# Side-chain substitutions in an antibody Fv against SecB

The target was the protein-export chaperone SecB from the PVC group.

Target sequence: MKRSPLQLENYFITALNVTANRDYNPQQGGELKDEGLEIEPYFTPKADSPRSWQVILHIQLQSASGRNVPYYFMVEIVGFFTVSESYPDDKIEWLVRTNATSVLYSTAREILRNTMAQGPFSPLLLPTASFYLPETFKMLEKNEEKG

Starting Fv, numbered sequentially along each chain: VH: QVQLQESGPGLVKPSETLSLTCTVSGGFTSTLLKISGWIRQPPGKGLEWIGSIDDSGSTYYNPSLKSRVTISVDTSKNQFSLKMNSMTAADTAVYYCARDRGRWLWPDDDHKDYYFHYWGQGTLVTVSS VL: QSALTQPPSVSGAPGQRVAISCTGSSANIGAGHFVHWYQQLPRTAPKLLIYGNSYRPSGVPDRFSGSQSGTSASLVITGLQPEDEADYFCQSWDNDDDAVVFGTGTKVTVL

Predicted starting complex, target first:
Amino acid sequence: MKRSPLQLENYFITALNVTANRDYNPQQGGELKDEGLEIEPYFTPKADSPRSWQVILHIQLQSASGRNVPYYFMVEIVGFFTVSESYPDDKIEWLVRTNATSVLYSTAREILRNTMAQGPFSPLLLPTASFYLPETFKMLEKNEEKG
Amino acid sequence: QVQLQESGPGLVKPSETLSLTCTVSGGFTSTLLKISGWIRQPPGKGLEWIGSIDDSGSTYYNPSLKSRVTISVDTSKNQFSLKMNSMTAADTAVYYCARDRGRWLWPDDDHKDYYFHYWGQGTLVTVSS
Amino acid sequence: QSALTQPPSVSGAPGQRVAISCTGSSANIGAGHFVHWYQQLPRTAPKLLIYGNSYRPSGVPDRFSGSQSGTSASLVITGLQPEDEADYFCQSWDNDDDAVVFGTGTKVTVL
């Protein structure tokens, strides 16, 4: 195992809501699809320590969507990350936007699943998501000497 | 997507008070601290920051305008407002509302390095008799 | 109120490189405050181009880059394109005024 140049120093949940859908009809499906699921990441570098980053991820499936799912939910998760001093300055943003988001998404998925497990219906599982950026592919082609 | 829209009069008489409102729509509901601001641009000139307000009601004003400017926020309507007293011809400009994306403050951060990610389309205010 | 100093104009041919300086003081950029950059196309609202000295929001091409050193910052446009013809403004925080400060603005002309 090799340590990542991006390290999660701390995280916490600032908001969590899970509401069972009283009108849920299990016979008409209820499979979670991409449509209706809202995912919004925010990325903020620290002014006096530019290798320190705050990443916030907001994930929501609103009741107003009218979808036949067992739960509506919202989670807001804040993560604090540091980038290794040896990591190239021009690649920091790409690393944070792709990797930090994935870390927080996976964490939020399990928090939501565990919360839903306490409810009256089977939990929804958030889909596996890619936070790929075009620069990831271009950087790999450009930096093949690294690996 | 987050959208900002200025509303208010396009013509103001000298010595009267300008009142503008910015309505924010779209985006996610969030508990993050957000900074909302007013920026103006006289025709053919640069950007001048008027002031900012956060969701807690704390205000920051351009020192040269502070004596005649009041900014307020109404979080229940997702709106924030500008009042500027004693308008003169020199105040003729396009007025923009703008907002950052929001953040959670570090314990040791004083939140002074914000930037304006979302902008309204601007509204021209002419001061003329 | 103080302002960050920018050249009034710069120009370049398509495909060329242009650089825009943003000169501040020990009270703003020199105090370690971030520099942000905005692009303003004719008759439109400003658009965030660079934040935190060098970071691009989603949708901004990688031919735009920012840097900061000492009391100054720089915006560089490589591979200049006709749609880059616009006004560009830098922004920071000033400790003496306890206020946001904008740059004087730079018009980029594509020849």
């Amino acid at each position: 195992m090799k340590r990542s140049p991006l390290q999660l120093e701390n995280y916490f949940i600032t908001a969590l809501n899970v509401t069972a859908n009283r009108d849920y009809n299990p016979q008409q499906g209820g499979e979670l699809k991409d449509e209706g699921l809202e995912i919004e990441p925010y990325f903020t570098p620290k002014a006096d320590s530019p290798r320190s980053w705050q990443v916030i991820l907001h994930i929501q499936l609103q009741s107003a969507s009218g979808r036949n799912v067992p739960y509506y939910f919202m989670v807001e998760i804040v993560g604090f990350f540091t980038v290794s001093e040896s990591y190239p300055d021009d690649k920091i943003e790409w690393l944070v936007r792709t990797n930090a988001t994935s870390v927080l998404y996976s964490t939020a998925r399990e928090i939501l699943r565990n919360t839903m497990a306490q409810g009256p219906f089977s939990p929804l599982l958030l889909p596996t998501a890619s936070f790929y950026l075009p620069e990831t592919f271009k950087m790999l082609e450009k930096n093949e000497e690294k690996g | 997507q987050v959208q900002l829209q200025e509303s208010g009069p396009g013509l103001v008489k000298p010595s009267e008070t300008l009142s503008l409102t910015c309505t924010v729509s779209g985006g996610f509901t969030s508990t993050l601290l957000k900074i909302s601001g007013w920026i103006r641009q006289p025709p053919g000139k640069g950007l001048e920051w008027i002031g900012s307000i956060d969701d807690s009601g704390s205000t920051y004003y351009n020192p040269s305008l502070k004596s005649r400017v009041t900014i307020s926020v109404d979080t229940s309507k997702n709106q924030f407002s500008l009042k500027m007293n004693s308008m003169t011809a020199a105040d003729t400009a396009v007025y923009y509302c703008a907002r950052d994306r929001g953040r959670w403050l570090w314990p040791d951060d004083d939140h002074k390095d914000y930037y304006f990610h979302y902008w309204g389309q601007g509204t021209l205010v002419t001061v003329s008799s | 109120q103080s302002a960050l100093t920018q050249p009034p104009s710069v120009s370049g041919a398509p495909g060329q490189r242009v650089a825009i300086s943003c000169t501040g003081s020990s009270a703003n950029i020199g105090a370690g405050h971030f520099v942000h950059w905005y692009q303003q196309l004719p008759r439109t609202a400003p658009k965030l181009l660079i934040y935190g000295n060098s970071y691009r929001p989603s949708g901004v091409p990688d031919r735009f880059s920012g840097s900061q050193s000492g009391t100054s910052a720089s915006l560089v446009i490589t591979g200049l394109q006709p749609e880059d013809e616009a006004d560009y403004f830098c922004q920071s925080w000033d400790n003496d005024d306890d206020a946001v400060v904008f740059g004087t603005g730079t018009k980029v002309t594509v020849l």

Every structure and effect reported here came from computer prediction, not measurement.

## Candidate 1: VH S30Q, VH Y118Q and VL S58I

VH Ser30 in CDR-H1 hydrogen-bonded to SecB Glu76, VL Ser58 grazed SecB Arg97, and VH Tyr118 had no steady target contact. With all three replaced, predicted binding was reduced relative to the starting Fv, which remained the incumbent. No reliable pose emerged. Glutamine's extra length may have spoiled a hydrogen bond suited to serine, though either other substitution could have been responsible.

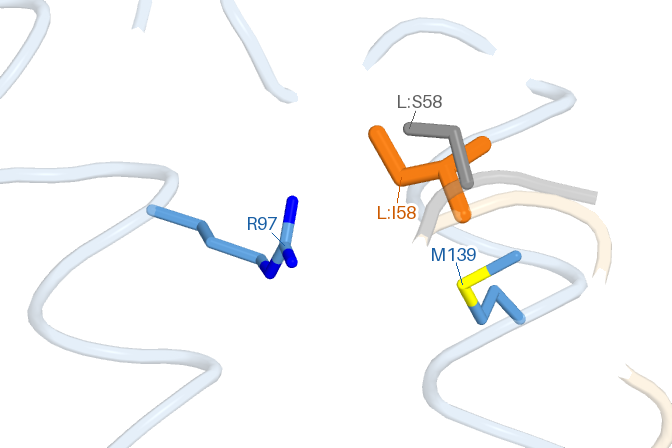
VL S58I near SecB Arg97 and Met139, with the old side chain gray, the new one orange and target residues blue. Here and below, any dashes link polar atoms that lie close in one sampled model; some don't hold up in repeat predictions, and the text doesn't count them.

## Candidate 2: VH D108F and VL S58W

VH Asp108 in CDR-H3 formed a salt bridge with SecB Lys46, while VL Ser58 lay at the fringe of the interface by SecB Arg97. The modelled interaction got weaker, and the pair was dropped. The pose was uncertain, but phenylalanine cannot form a salt bridge, and two large rings may have been hard to fit where small polar groups had been.

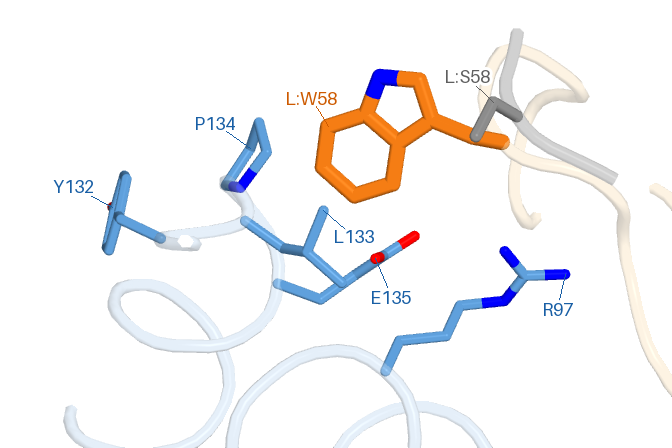
VL S58W laid onto the earlier pose, near SecB Arg97, Tyr132 and Pro134.

## Candidate 3: VH W106F and VL Y51W

VH Trp106 rested against SecB Lys46, Trp53, Gln54 and Phe80. Framework residue VL Tyr51 hydrogen-bonded to SecB Arg97 and the backbone of Phe43. Exchanging these aromatics reduced predicted binding, so the incumbent stayed. The complex could not be placed with confidence. Aromatic character alone was apparently insufficient: phenylalanine covers less surface than tryptophan, and tryptophan lacks tyrosine's hydroxyl.

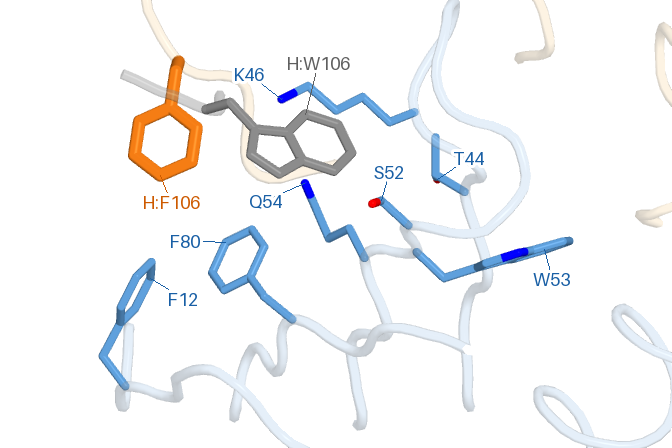
VH W106F among SecB Lys46, Trp53, Gln54 and Phe80.

## Candidate 4: VH K34R, VL H33N and VL N95D

VH Lys34, VL His33 and VL Asn95 all sat in CDRs without steadily touching SecB. Predicted binding was essentially unchanged, and the substitutions were not kept. Their replacements made no lasting contact either, suggesting that modest polar exchanges at these positions mattered little.

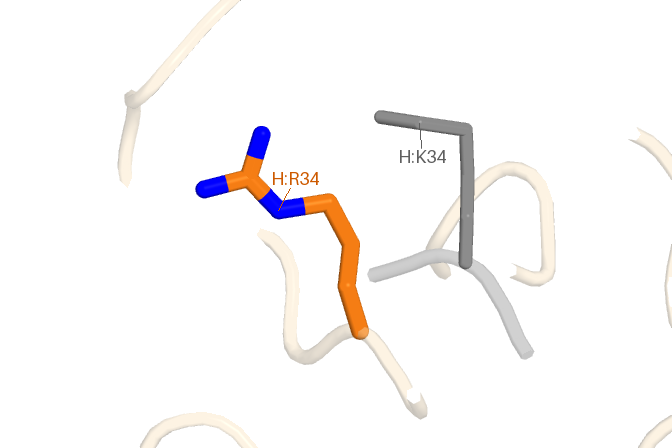
VH K34R, with no target residue close enough to draw.

## Candidate 5: VH F28L, VH Y118F and VL Y55D

VH Phe28 lay against SecB Glu38, Glu40 and His58, and VL Tyr55 against SecB Pro45, Trp53 and Glu93. VH Tyr118 had no regular partner on the target. The modelled interaction became much weaker, leaving the incumbent in place. No dependable pose was found. Losing two packing rings at once was a plausible cause, and aspartate might also have been repelled by SecB Glu93.

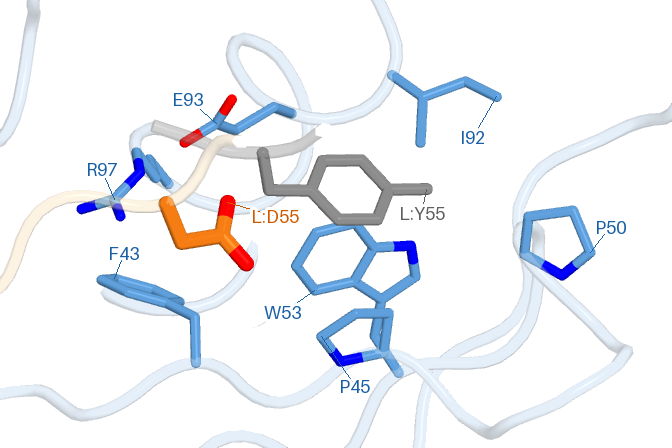
VL Y55D near SecB Pro45, Trp53 and Glu93.

## Candidate 6: VH H111K, VH H117F and VL S54A

Neither VH His111 nor VH His117, both in CDR-H3, held a contact with the target, and VL Ser54 only brushed SecB Glu93. Predicted binding improved, making this the new incumbent. VH Lys111 and Phe117 still had no steady partners, and VL Ala54 kept the same faint touch. The contacts did not explain the gain, although an indirect effect on loop shape was possible.

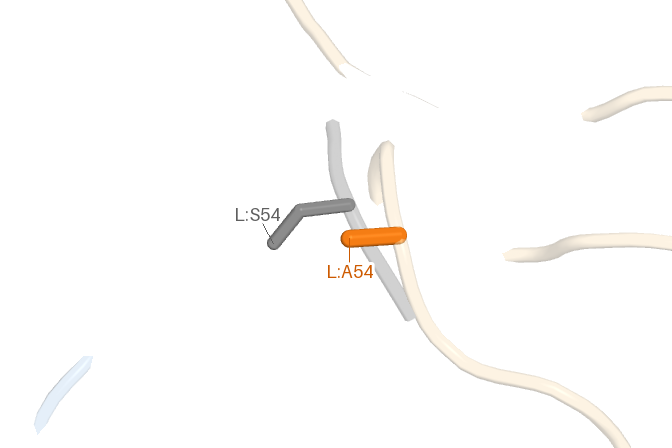
VL S54A, with no target residue near enough to be shown.

## Candidate 7: VH W104L and VL G32S

VH Trp104 covered SecB Phe12, Thr14 and Phe80, and its backbone hydrogen-bonded to SecB Gln54. VL Gly32 had no stable contact. Together the substitutions strengthened the modelled interaction, and both were carried forward.

The pose shifted. VH Leu104 retained all those contacts and added SecB Val78, while VL Ser32 lightly touched SecB Asp48. A compact, branched side chain may have nestled into this largely hydrophobic patch of strands better than a broad indole, although the serine could have contributed.

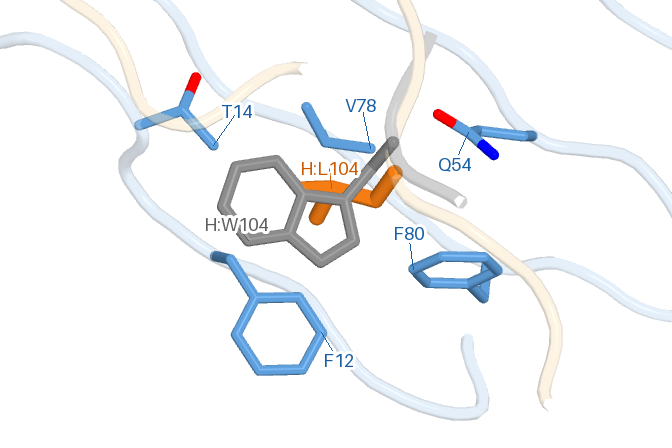
VH W104L against SecB Phe12, Thr14, Val78 and Phe80.

## Candidate 8: VH F28L, VH S30L and VL N53I

VH Phe28 now sat against SecB His58, Gln60 and Met74. VH Ser30 contacted SecB Thr14 and hydrogen-bonded to Glu76, whereas VL Asn53 had no steady contact. Predicted binding fell sharply, and the incumbent was retained. The pose was unreliable, but leucine at VH 30 could not have supplied the side-chain hydrogen bond. VH F28L had now appeared in two large losses, hinting that the ring mattered, though neither tested it alone.

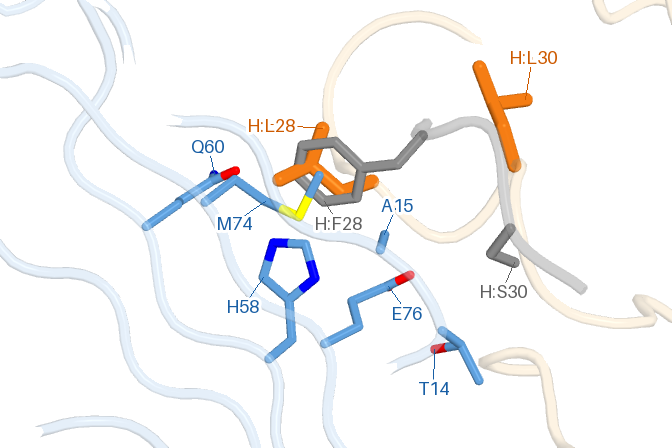
VH F28L and S30L near SecB Thr14, His58, Gln60, Met74 and Glu76.

## Candidate 9: VH L32D, VH R103I and VH D113S

VH Leu32 packed against SecB Thr14, Ile56 and Glu76. In CDR-H3, VH Arg103 skimmed SecB Gln54 and Ile56, and VH Asp113 skimmed SecB Ala47. The result was a much weaker modelled interaction, and none of the three was adopted. With no trustworthy pose, the cause could only be inferred. Aspartate at VH 32 was the clearest suspect, since it would put a negative charge beside both a hydrophobic isoleucine and another acid.

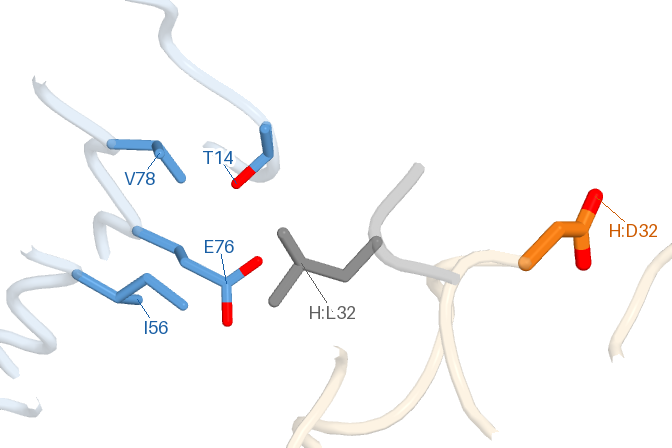
VH L32D laid onto the earlier pose, near SecB Thr14, Ile56, Glu76 and Val78.

## Candidate 10: VH R101I and VL D97L

VH Arg101 leaned on SecB Tyr42, no longer making the hydrogen bond to the SecB Pro41 backbone seen in the starting complex. VL Asp97 in CDR-L3 had no steady contact. Predicted binding was improved, and this candidate became the incumbent.

VH Ile101 kept the Tyr42 contact, VL Leu97 stayed unengaged, and VL Tyr51 gained packing against SecB Pro45. If VH 101 served mainly as a nonpolar surface, isoleucine could have provided that without the cost of partly burying a charge. Its share of the gain was not isolated.

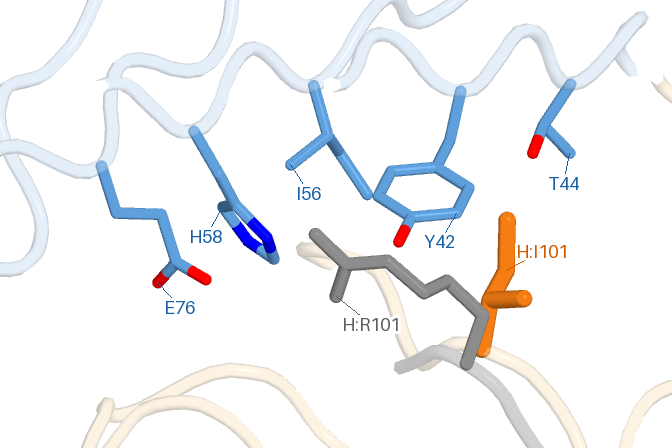
VH R101I beside SecB Tyr42, with Thr44, Ile56 and His58 also drawn.

## Candidate 11: VH T59A and VH R103G

VH Thr59 in CDR-H2 made no consistent contact, and VH Arg103 had only a glancing one with SecB Gln54 and Ile56. Trimming both weakened the modelled interaction, so the incumbent stood. VH Gly103 still grazed the same residues and VH Ala59 remained unengaged, leaving the loss unexplained by contacts. The arginine may have helped to shape CDR-H3.

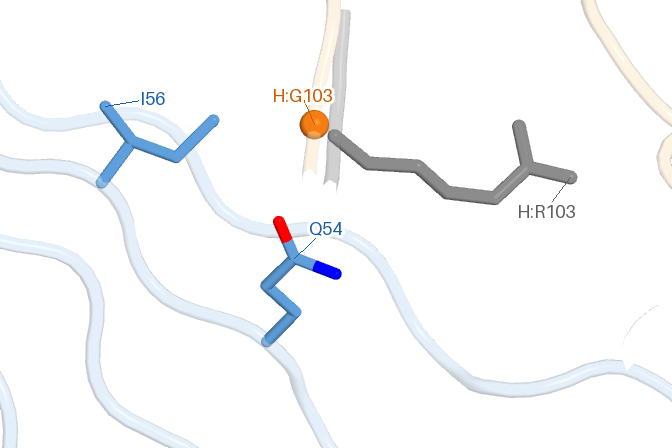
VH R103G near SecB Gln54 and Ile56.

## Candidate 12: VH F28Y and VH L32F

In the incumbent, VH Phe28 fitted against SecB His58, Gln60, Met74, Val75 and Glu76, and VH Leu32 against SecB Thr14, Ile56, Glu76 and Val78. Enlarging both greatly reduced predicted binding, and the pair was discarded. No convincing pose remained. These sites may already have been filled, leaving little room for an added hydroxyl or a ring in place of leucine.

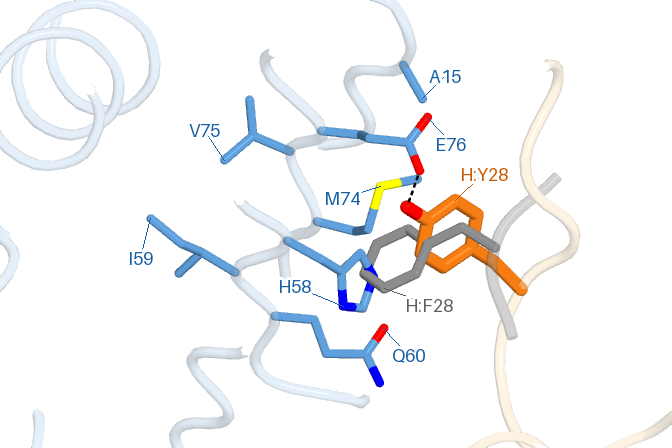
VH F28Y among SecB His58, Gln60, Met74, Val75 and Glu76.

## Candidate 13: VH R103Q, VH W106I and VL A54G

VH Trp106 spanned SecB Thr44, Lys46, Trp53, Gln54 and Phe80. VH Arg103 brushed SecB Gln54 and Ile56, and VL Ala54 brushed SecB Glu93. The modelled interaction got far weaker, and the incumbent was kept.

VH Ile106 held no steady contact, and the salt bridge from VH Asp108 to SecB Lys46 disappeared. VH Gln103 and VL Gly54 touched the target only lightly. New packing of VH Phe28 on SecB Ala15 and VH Phe117 on SecB Tyr42 did not compensate. Isoleucine was probably too small to fill the tryptophan's site, consistent with the earlier loss involving phenylalanine there.

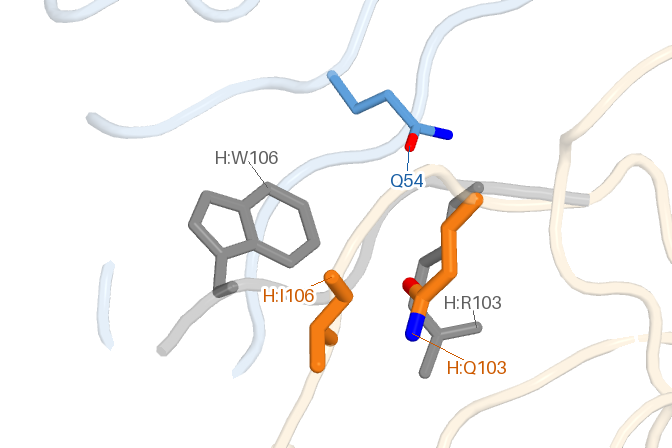
VH W106I and R103Q near SecB Gln54, with the old binder laid onto the new pose.

## Candidate 14: VH G102S and VH Y115E

Both CDR-H3 residues made marginal contacts, VH Gly102 with SecB Ile56 and VH Tyr115 with SecB Phe43 and Thr44. Predicted binding dropped steeply, so neither substitution was retained.

VH Ser102 grazed SecB Gln54 and Ile56, and VH Glu115 grazed only Thr44. Elsewhere, VH Leu104 lost SecB Thr14 and VH Asp113 lost SecB Ala47, while VH Phe28 gained SecB Glu40 and VH Trp106 gained SecB Ser52. This rearrangement suggested that the glycine's flexibility, the tyrosine's bulk or both had helped to seat the loop.

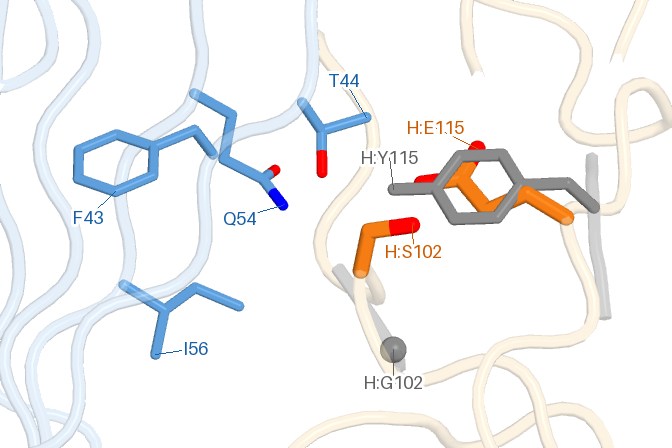
VH G102S and Y115E near SecB Phe43, Thr44, Gln54 and Ile56.

## Candidate 15: VH D108N and VL R56T

VH Asp108 paired with SecB Lys46, and VL Arg56 made a backbone hydrogen bond to SecB Arg97. Predicted binding stayed about the same, and the incumbent was not replaced.

VH Asn108 had no steady contact. VL Thr56 made backbone hydrogen bonds to SecB Glu93 and Arg97, and both packed against and hydrogen-bonded to SecB Lys138. VL Ala54 also bonded to Lys138 through backbone, VL Arg17 formed a salt bridge with SecB Glu144, and VH Phe117 met SecB Tyr42. These gains may have offset the lost Lys46 salt bridge, or that bridge may have mattered little.

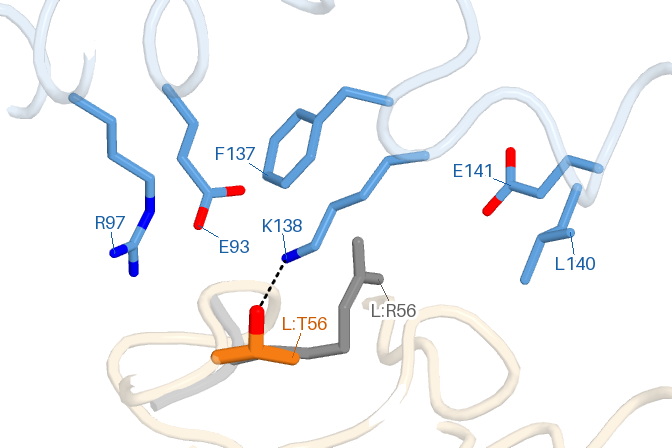
VL R56T near SecB Glu93, Arg97 and Lys138.

## The final design and what SecB favored

Candidate 10 was the best overall, with a confidently modelled interface and much stronger predicted binding than the start. It carried VH R101I, W104L, H111K and H117F, together with VL G32S, S54A and D97L.

Final sequence: VH: QVQLQESGPGLVKPSETLSLTCTVSGGFTSTLLKISGWIRQPPGKGLEWIGSIDDSGSTYYNPSLKSRVTISVDTSKNQFSLKMNSMTAADTAVYYCARDIGRLLWPDDDKKDYYFFYWGQGTLVTVSS VL: QSALTQPPSVSGAPGQRVAISCTGSSANIGASHFVHWYQQLPRTAPKLLIYGNAYRPSGVPDRFSGSQSGTSASLVITGLQPEDEADYFCQSWDNDLDAVVFGTGTKVTVL

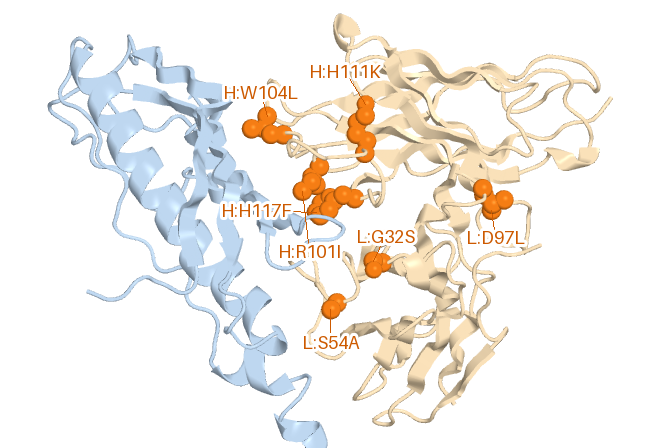
The final complex, with SecB pale blue, the Fv pale orange and side chains that differ from the start as orange spheres.

The predictions favored close packing on SecB's strands, although grouped substitutions made each single-position preference an inference. In CDR-H3, that meant aliphatic side chains at VH 101, against SecB Tyr42, and VH 104, against SecB Phe12, Thr14, Val78 and Phe80, with a broad tryptophan at VH 106 by SecB Trp53. In CDR-H1, it meant phenylalanine at VH 28, leucine at VH 32 and a small hydrogen-bond donor at VH 30 for SecB Glu76.

VL supplied aromatics around SecB Pro45 through Phe34, Tyr51 and Tyr55, with Tyr51 also hydrogen-bonding to the Phe43 backbone and helical Arg97. The salt bridge from VH Asp108 to SecB Lys46 persisted, but was not shown to be essential.

The predictions disfavored candidates that shrank VH Trp106, resized the CDR-H1 contacts or put aspartate at VH 32 or VL 55. Those replacing VH Gly102, Arg103 or Tyr115 also lost ground, so a lightly touching residue was not necessarily free to change.